# A nanobody against the THUMP domain of a tRNA sulfurtransferase

Target sequence: DQVMARLSQVFGIQNFSPSIAVEKDMDKVHAVALQLMNETAPKGISYKVNTRRSDHDFALDTNAMNLDLGDYLTDKRPDLVVKMHQPDMILRVEVRREAIYLSTKT

Starting nanobody: ELQLVESGGGLVQAGGSLTVSCAASGFTISDYYMHWSRQAPGKERELVATIGRRGPTHYADTVKGRFTISRDNAKNTLYLQMNSLKPEDTAMYYCARIDPKDPTKYYWGQGTQVTVSG

Structure prediction before any mutation:
């Protein structure tokens, strides 16, 4: 949560947010993903979730993770438009052995 | 007591349909990610389908369009409807509970055998 509170302090990063390390707890992953999108995604823009996974013990593969986060974000931000080709924004997700890293790219 | 009991497996002709079930006790299935996996003789266990807590589903490419994962929360039971079965679908089918607070933690059932002949 302290990491989430610090995100707003990086106002000058237009193309990427800093990567935020999150525990492998999907409720915490959802909360951080939502906060990132709330802080970086204007109303009505297009986006996609792009997951890479190096921790193969993690039960959700890249497609399942993309769908899980997309479902959550559609529920919480119904104004956002999922677009697989040339979206306005990408929510980047990296599932590593020590943590899950989240960032946005415009 | 935490239990996952698969049933409904059997012998079916190629092109046929079959539904397997997974009755859960000791926990509420809608609080977890639930999935079906399968293991054919001499092969590694592979993911078949997943259903998330909010209901979104995901399928392996090899079964997409033919298989449907679903659940009945009132019966605390997970289902896999398998249509257009092929001999390569022959496997032991397992349901699993995946802890959203640590998605590296699986709890597996004992499995039900599906054999597709013909």

The target is the THUMP domain of a probable tRNA sulfurtransferase from Lacticaseibacillus casei. The site spans helices and loops, mixing many aspartates with nonpolar residues such as Met26, Phe58, Leu60 and Leu67. Numbering is sequential along each chain, not by an antibody scheme.

All structures and binding effects here are computed, not measured. Each round makes replacements in the incumbent, the best design so far.

## The helical aspartates

Problem: In the binder's CDR2, what does R54K do?

Solution: Predicted binding is reduced. Arg54 lies against target Asp71 and Asp75 and forms salt bridges with them, whereas lysine finds no lasting contact. Charge alone seems insufficient, perhaps because arginine's broad guanidinium group spans these carboxylates better. The starting design stays.

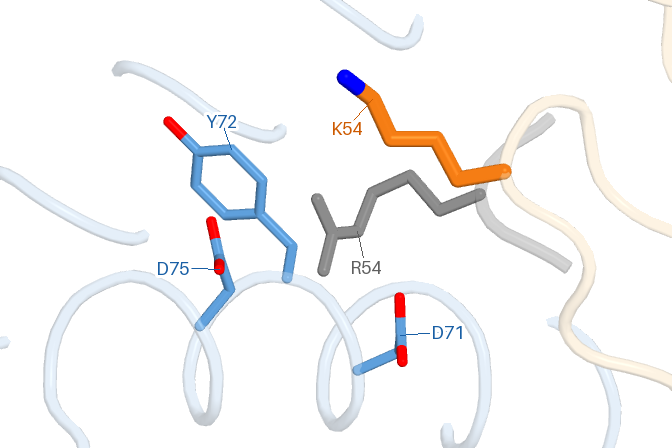
R54K near target Asp71, Tyr72 and Asp75, with the old side chain gray, the new one orange and target residues blue. Throughout, dashed lines are the polar contacts of just the one model drawn; a bond that most other predictions lack is treated as absent in the text.

Problem: What happens with R54H and, in CDR3, T104I?

Solution: The pair scores far below the incumbent. His54 only grazes target Asp71, and the salt bridges disappear. Ile104 rests on target Asp57 and Phe58 as threonine does. The short, mostly neutral histidine is the likelier cause, though this round cannot separate the replacements.

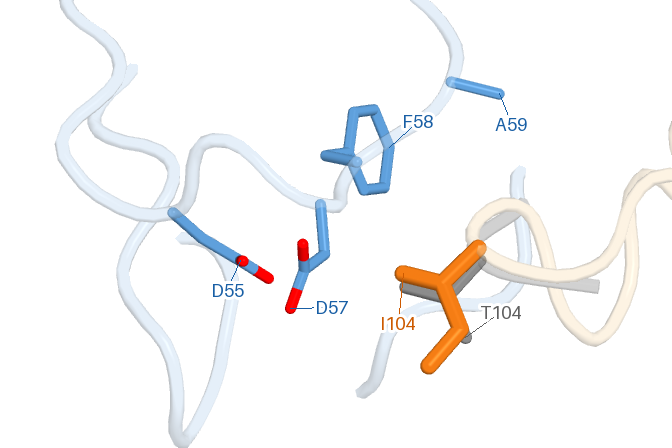
T104I beside target Asp55, Asp57, Phe58 and Ala59.

Problem: How does Y33R, in CDR1, fare on this acidic surface?

Solution: Computed binding goes down sharply. Tyr33 touches target Met26 and Leu60 and hydrogen-bonds to Asp68. Arginine instead pairs with target Asp71 and Asp75 and meets Thr74, in a shifted pose. Binder Arg53 trades its salt bridge to target Asp27 for a backbone hydrogen bond with Asp71, and binder Pro56 and His58 lose some packing. The new charge pairs apparently cannot repay the disruption.

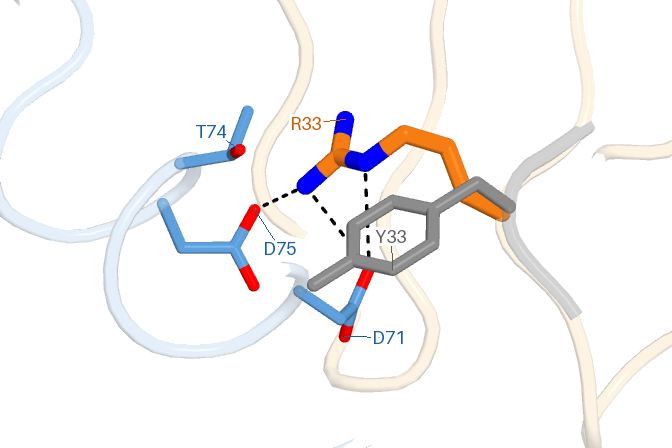
Y33R near target Asp71, Thr74 and Asp75, with the old binder laid onto the new pose.

## The target's loops and their neighbours

Problem: What follows from K101R with Y106W in CDR3?

Solution: The variant comes out far behind in the prediction. Lys101 forms salt bridges with target Asp25 and Asp27, while arginine merely leans on Asp25. Trp106 keeps tyrosine's contact with target Ala59, but binder Pro103 parts from target Lys24. Either larger side chain might disturb the loop.

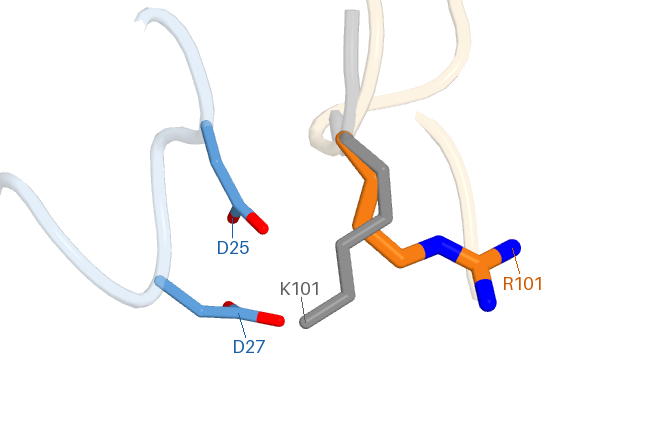
K101R beside target Asp25 and Asp27.

Problem: How do H58N and T104N together compare with the incumbent?

Solution: Predicted binding is improved, and this design becomes the incumbent. Asn58 retains histidine's packing against target Asn63, Ala64 and Leu67 and adds a hydrogen bond to Asp61. Asn104 stays on target Phe58, exchanging contact with Asp57 for a hydrogen bond to Asp55. Amides are good donors to carboxylates, so either or both may contribute.

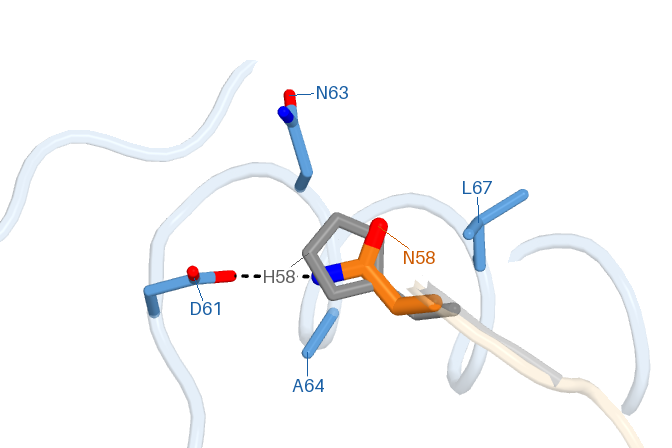
H58N among target Asp61, Asn63, Ala64 and Leu67.

Problem: What is the effect of Y106V?

Solution: Predicted binding is essentially unchanged, and the incumbent keeps Tyr106. Valine only brushes target Ala59, where tyrosine sits against it, and binder Asn58 loses its hydrogen bond to target Asp61. Neither contact appears decisive.

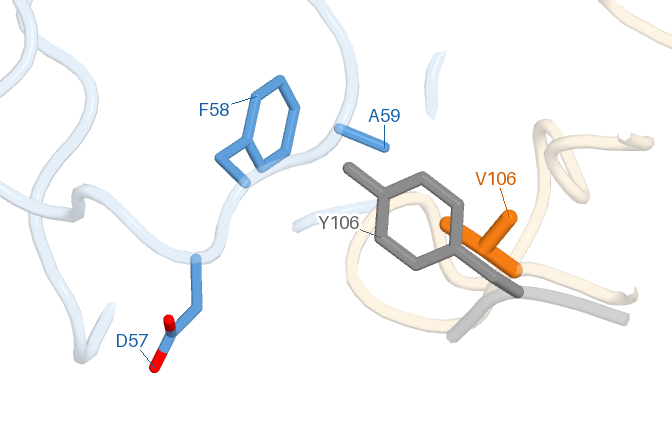
Y106V near target Asp57, Phe58 and Ala59.

Problem: Where does N104L leave the design?

Solution: It is far inferior by the score. Leucine touches target Asp57 and Phe58 but cannot make asparagine's hydrogen bond to Asp55. Since the side chains are similar in size, this lone replacement suggests that the polar amide matters.

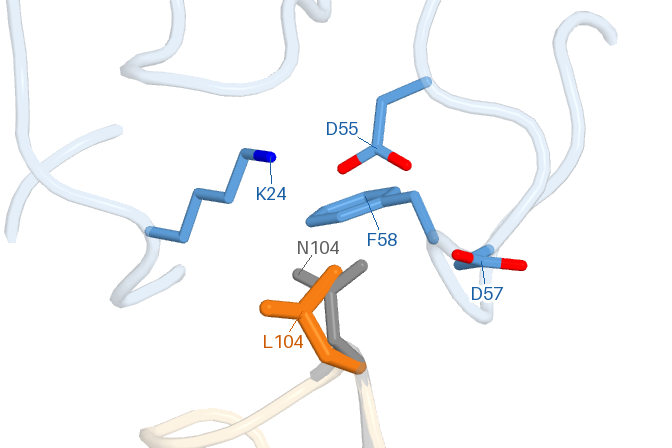
N104L with target Lys24, Asp55, Asp57 and Phe58.

## Around target Met26

Problem: What comes of combining Y33T and D102G?

Solution: The combination scores far below the incumbent. No reliable pose emerges, so its contacts cannot be read. In the incumbent, Tyr33 engages target Met26, Leu60 and Asp68, while binder Asp102 hardly reaches target Lys24. Losing the ring could be costly, as could loosening CDR3 with glycine.

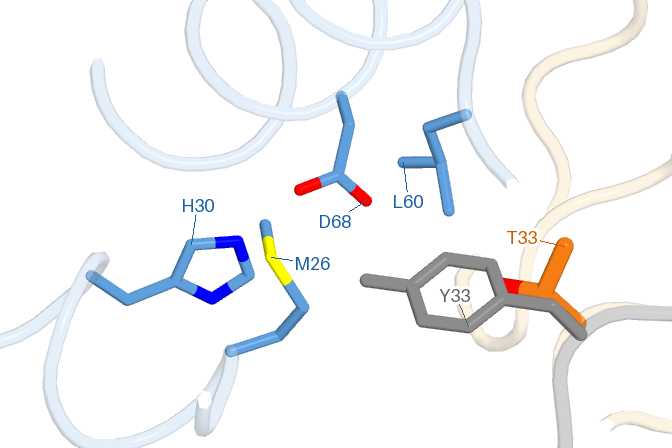
Y33T, laid onto the earlier design's pose, near target Met26, His30, Leu60 and Asp68.

Problem: How does the prediction respond to P103I?

Solution: Computed binding goes down. Pro103 nestles against target Lys24 and Phe58 and shares a backbone hydrogen bond with Ala59. Isoleucine bonds to the backbone of target Lys24 instead and reaches Met26, Leu60 and Met65. Binder Ile98 and Tyr106 gain contacts, but Asn104 leaves target Phe58. Proline may hold a loop shape worth more than the added packing.

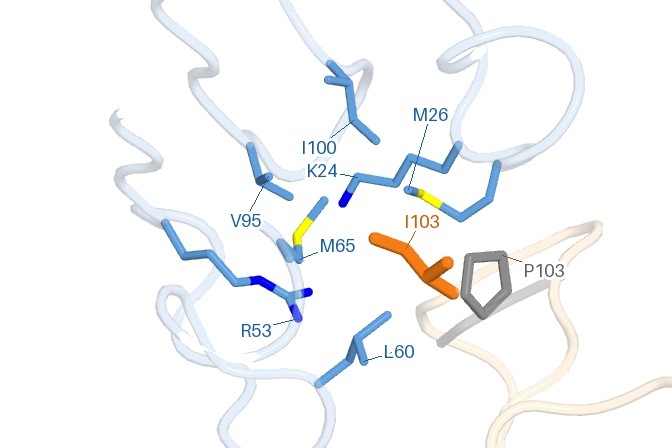
P103I amid target residues including Lys24, Met26, Leu60 and Met65.

Problem: What does K101H do?

Solution: It scores about level with the incumbent, so Lys101 stays. The salt bridges to target Asp25 and Asp27 give way to packing on both and a hydrogen bond to Asp25. Binder Tyr106 also gains a hydrogen bond to the backbone of target Asp57. These contacts plausibly offset the lost charge pairing.

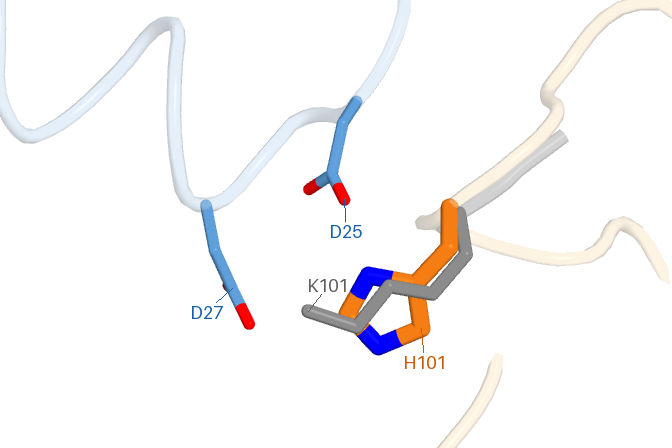
K101H next to target Asp25 and Asp27.

## The CDR2 and CDR3 sides of the interface

Problem: How does N58Y fare alongside Y106A?

Solution: The pair comes out behind in the prediction. Tyr58 hydrogen-bonds to target Asn63 rather than Asp61, keeping Leu67 but losing Ala64. Ala106 falls short of target Ala59, although binder Asn104 gains a hydrogen bond to target Lys24. The tolerance of Y106V points tentatively toward Tyr58, but alanine trims more than valine does.

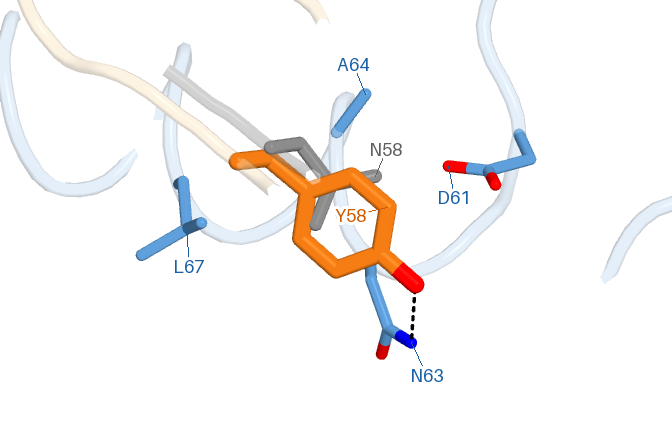
N58Y beside target Asp61, Asn63, Ala64 and Leu67.

Problem: What happens when CDR2 takes R53H and N58S?

Solution: Predicted binding is greatly reduced. The pose moves, and neither new residue holds a steady contact. Gone are the salt bridge from Arg53 to target Asp27 and the contacts of Asn58 with target Asp61, Asn63, Ala64 and Leu67. Together, these may help position CDR2.

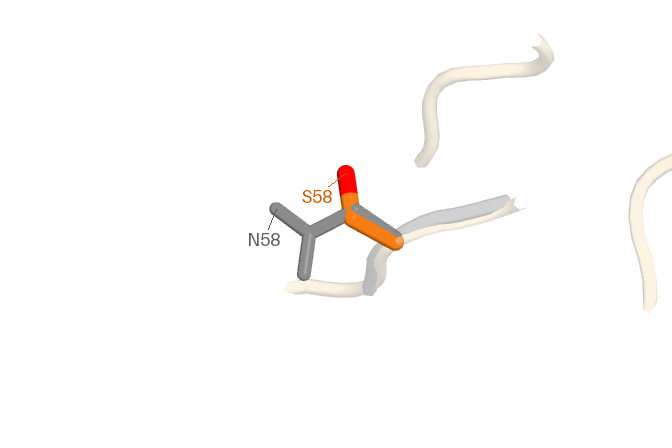
N58S, with the old binder laid onto the new pose and no target residue close enough to draw.

Problem: What about Y33R paired with R53A?

Solution: This variant is far inferior by the score. Its placement is too uncertain to assign contacts. It removes both the ring resting on target Met26 and Leu60 and the charge paired with target Asp27. Y33R already does badly alone, so the share due to R53A is unknown.

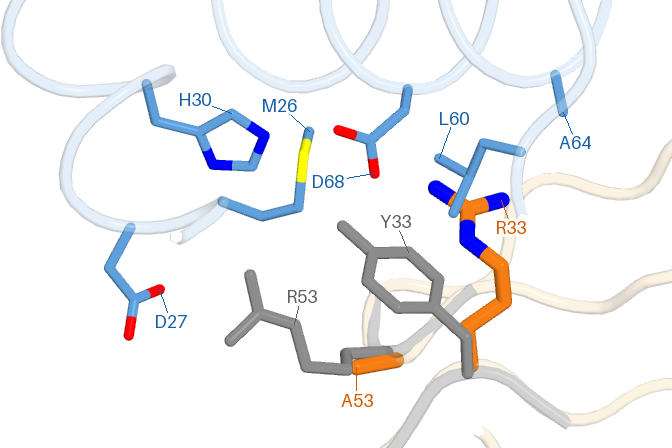
Y33R and R53A, laid onto the earlier design's pose, near target Met26, Asp27, Leu60 and Asp68.

Problem: What do P100T and N104T do in CDR3?

Solution: Computed binding goes down steeply. Thr100 preserves proline's backbone hydrogen bond with target Met26. Thr104 touches target Asp57, giving up Asp55 and Phe58. That echoes N104L, though losing proline's rigidity could also contribute.

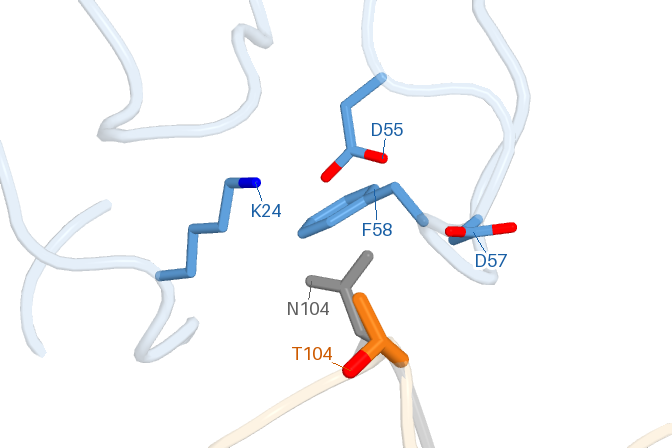
N104T near target Lys24, Asp55, Asp57 and Phe58.

Problem: Where does R54H with I98Y land?

Solution: It lands far below the incumbent in score, without a trustworthy pose. Histidine is unlikely to reproduce the salt bridges of Arg54 with target Asp71 and Asp75, and tyrosine may be too bulky where Ile98 meets target Ala59. No contacts are available to check either idea.

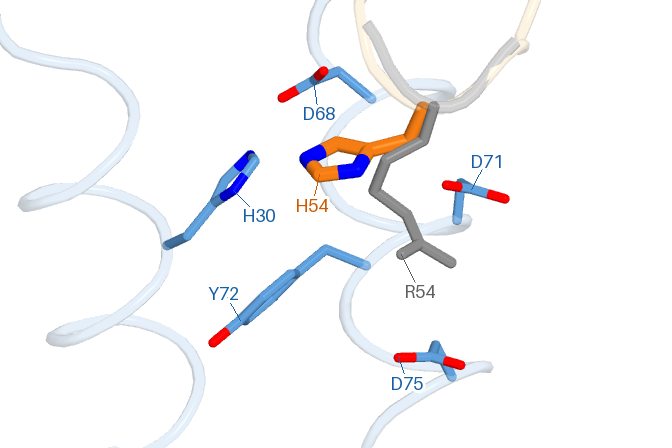
R54H, laid onto the earlier design's pose, near target Asp68, Asp71, Tyr72 and Asp75.

Problem: What is the effect of G52L in CDR2?

Solution: It comes out ahead in the prediction and becomes the incumbent. Gly52 has no lasting contact, whereas leucine settles against target Leu67 and Asp68. It probably fills unused space along the helix, while the neighbouring binder arginines keep their salt bridges.

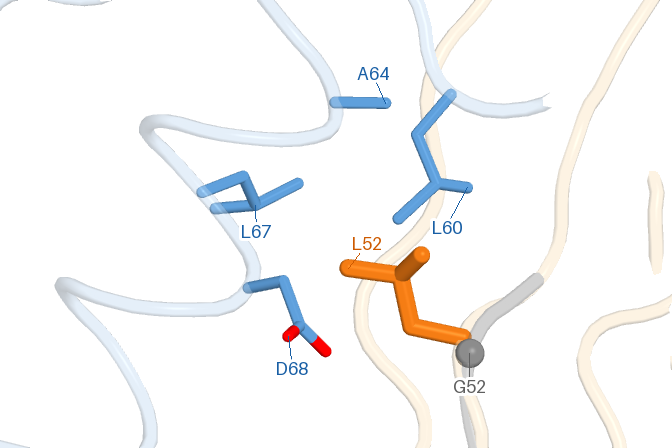
G52L with target Leu60, Ala64, Leu67 and Asp68.

## The whole interface

The best design carries G52L, H58N and T104N. It scores far above the start, and its interface is predicted with confidence.

Final nanobody: ELQLVESGGGLVQAGGSLTVSCAASGFTISDYYMHWSRQAPGKERELVATILRRGPTNYADTVKGRFTISRDNAKNTLYLQMNSLKPEDTAMYYCARIDPKDPNKYYWGQGTQVTVSG

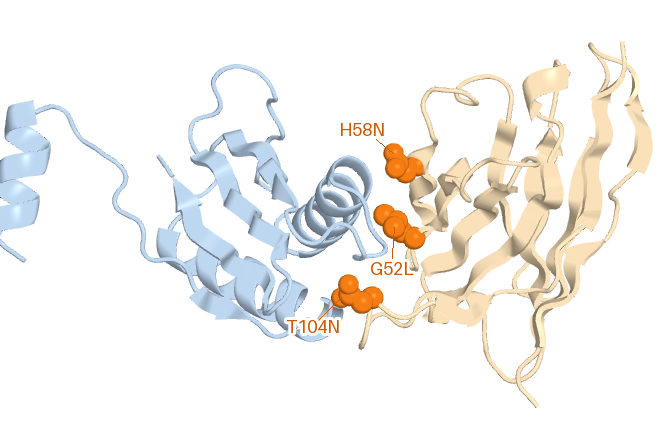
The final complex, with the target pale blue, the binder pale orange and the side chains that differ from the start as orange spheres.

What does this target want from a binder? Along its helices, the predictions favor tyrosine at binder position 33, offering both a ring and a hydrogen bond to target Asp68, and a nonpolar leucine at 52 against target Leu67. They favor arginine at binder position 54 for target Asp71 and Asp75, and probably at 53 for target Asp27, although that position is never changed alone.

At the target's loops, they favor compact hydrogen-bond donors: binder Asn104 for target Asp55 and, less certainly, binder Asn58 for target Asp61. Binder Pro103 appears to support backbone pairing, while position 101 accepts lysine or histidine and 106 accepts tyrosine or valine.

The predictions argue against lysine at binder position 54, arginine at 33, isoleucine at 103 and leucine at 104. Even on this acidic surface, they favor positive charge only where its shape and reach suit the pose.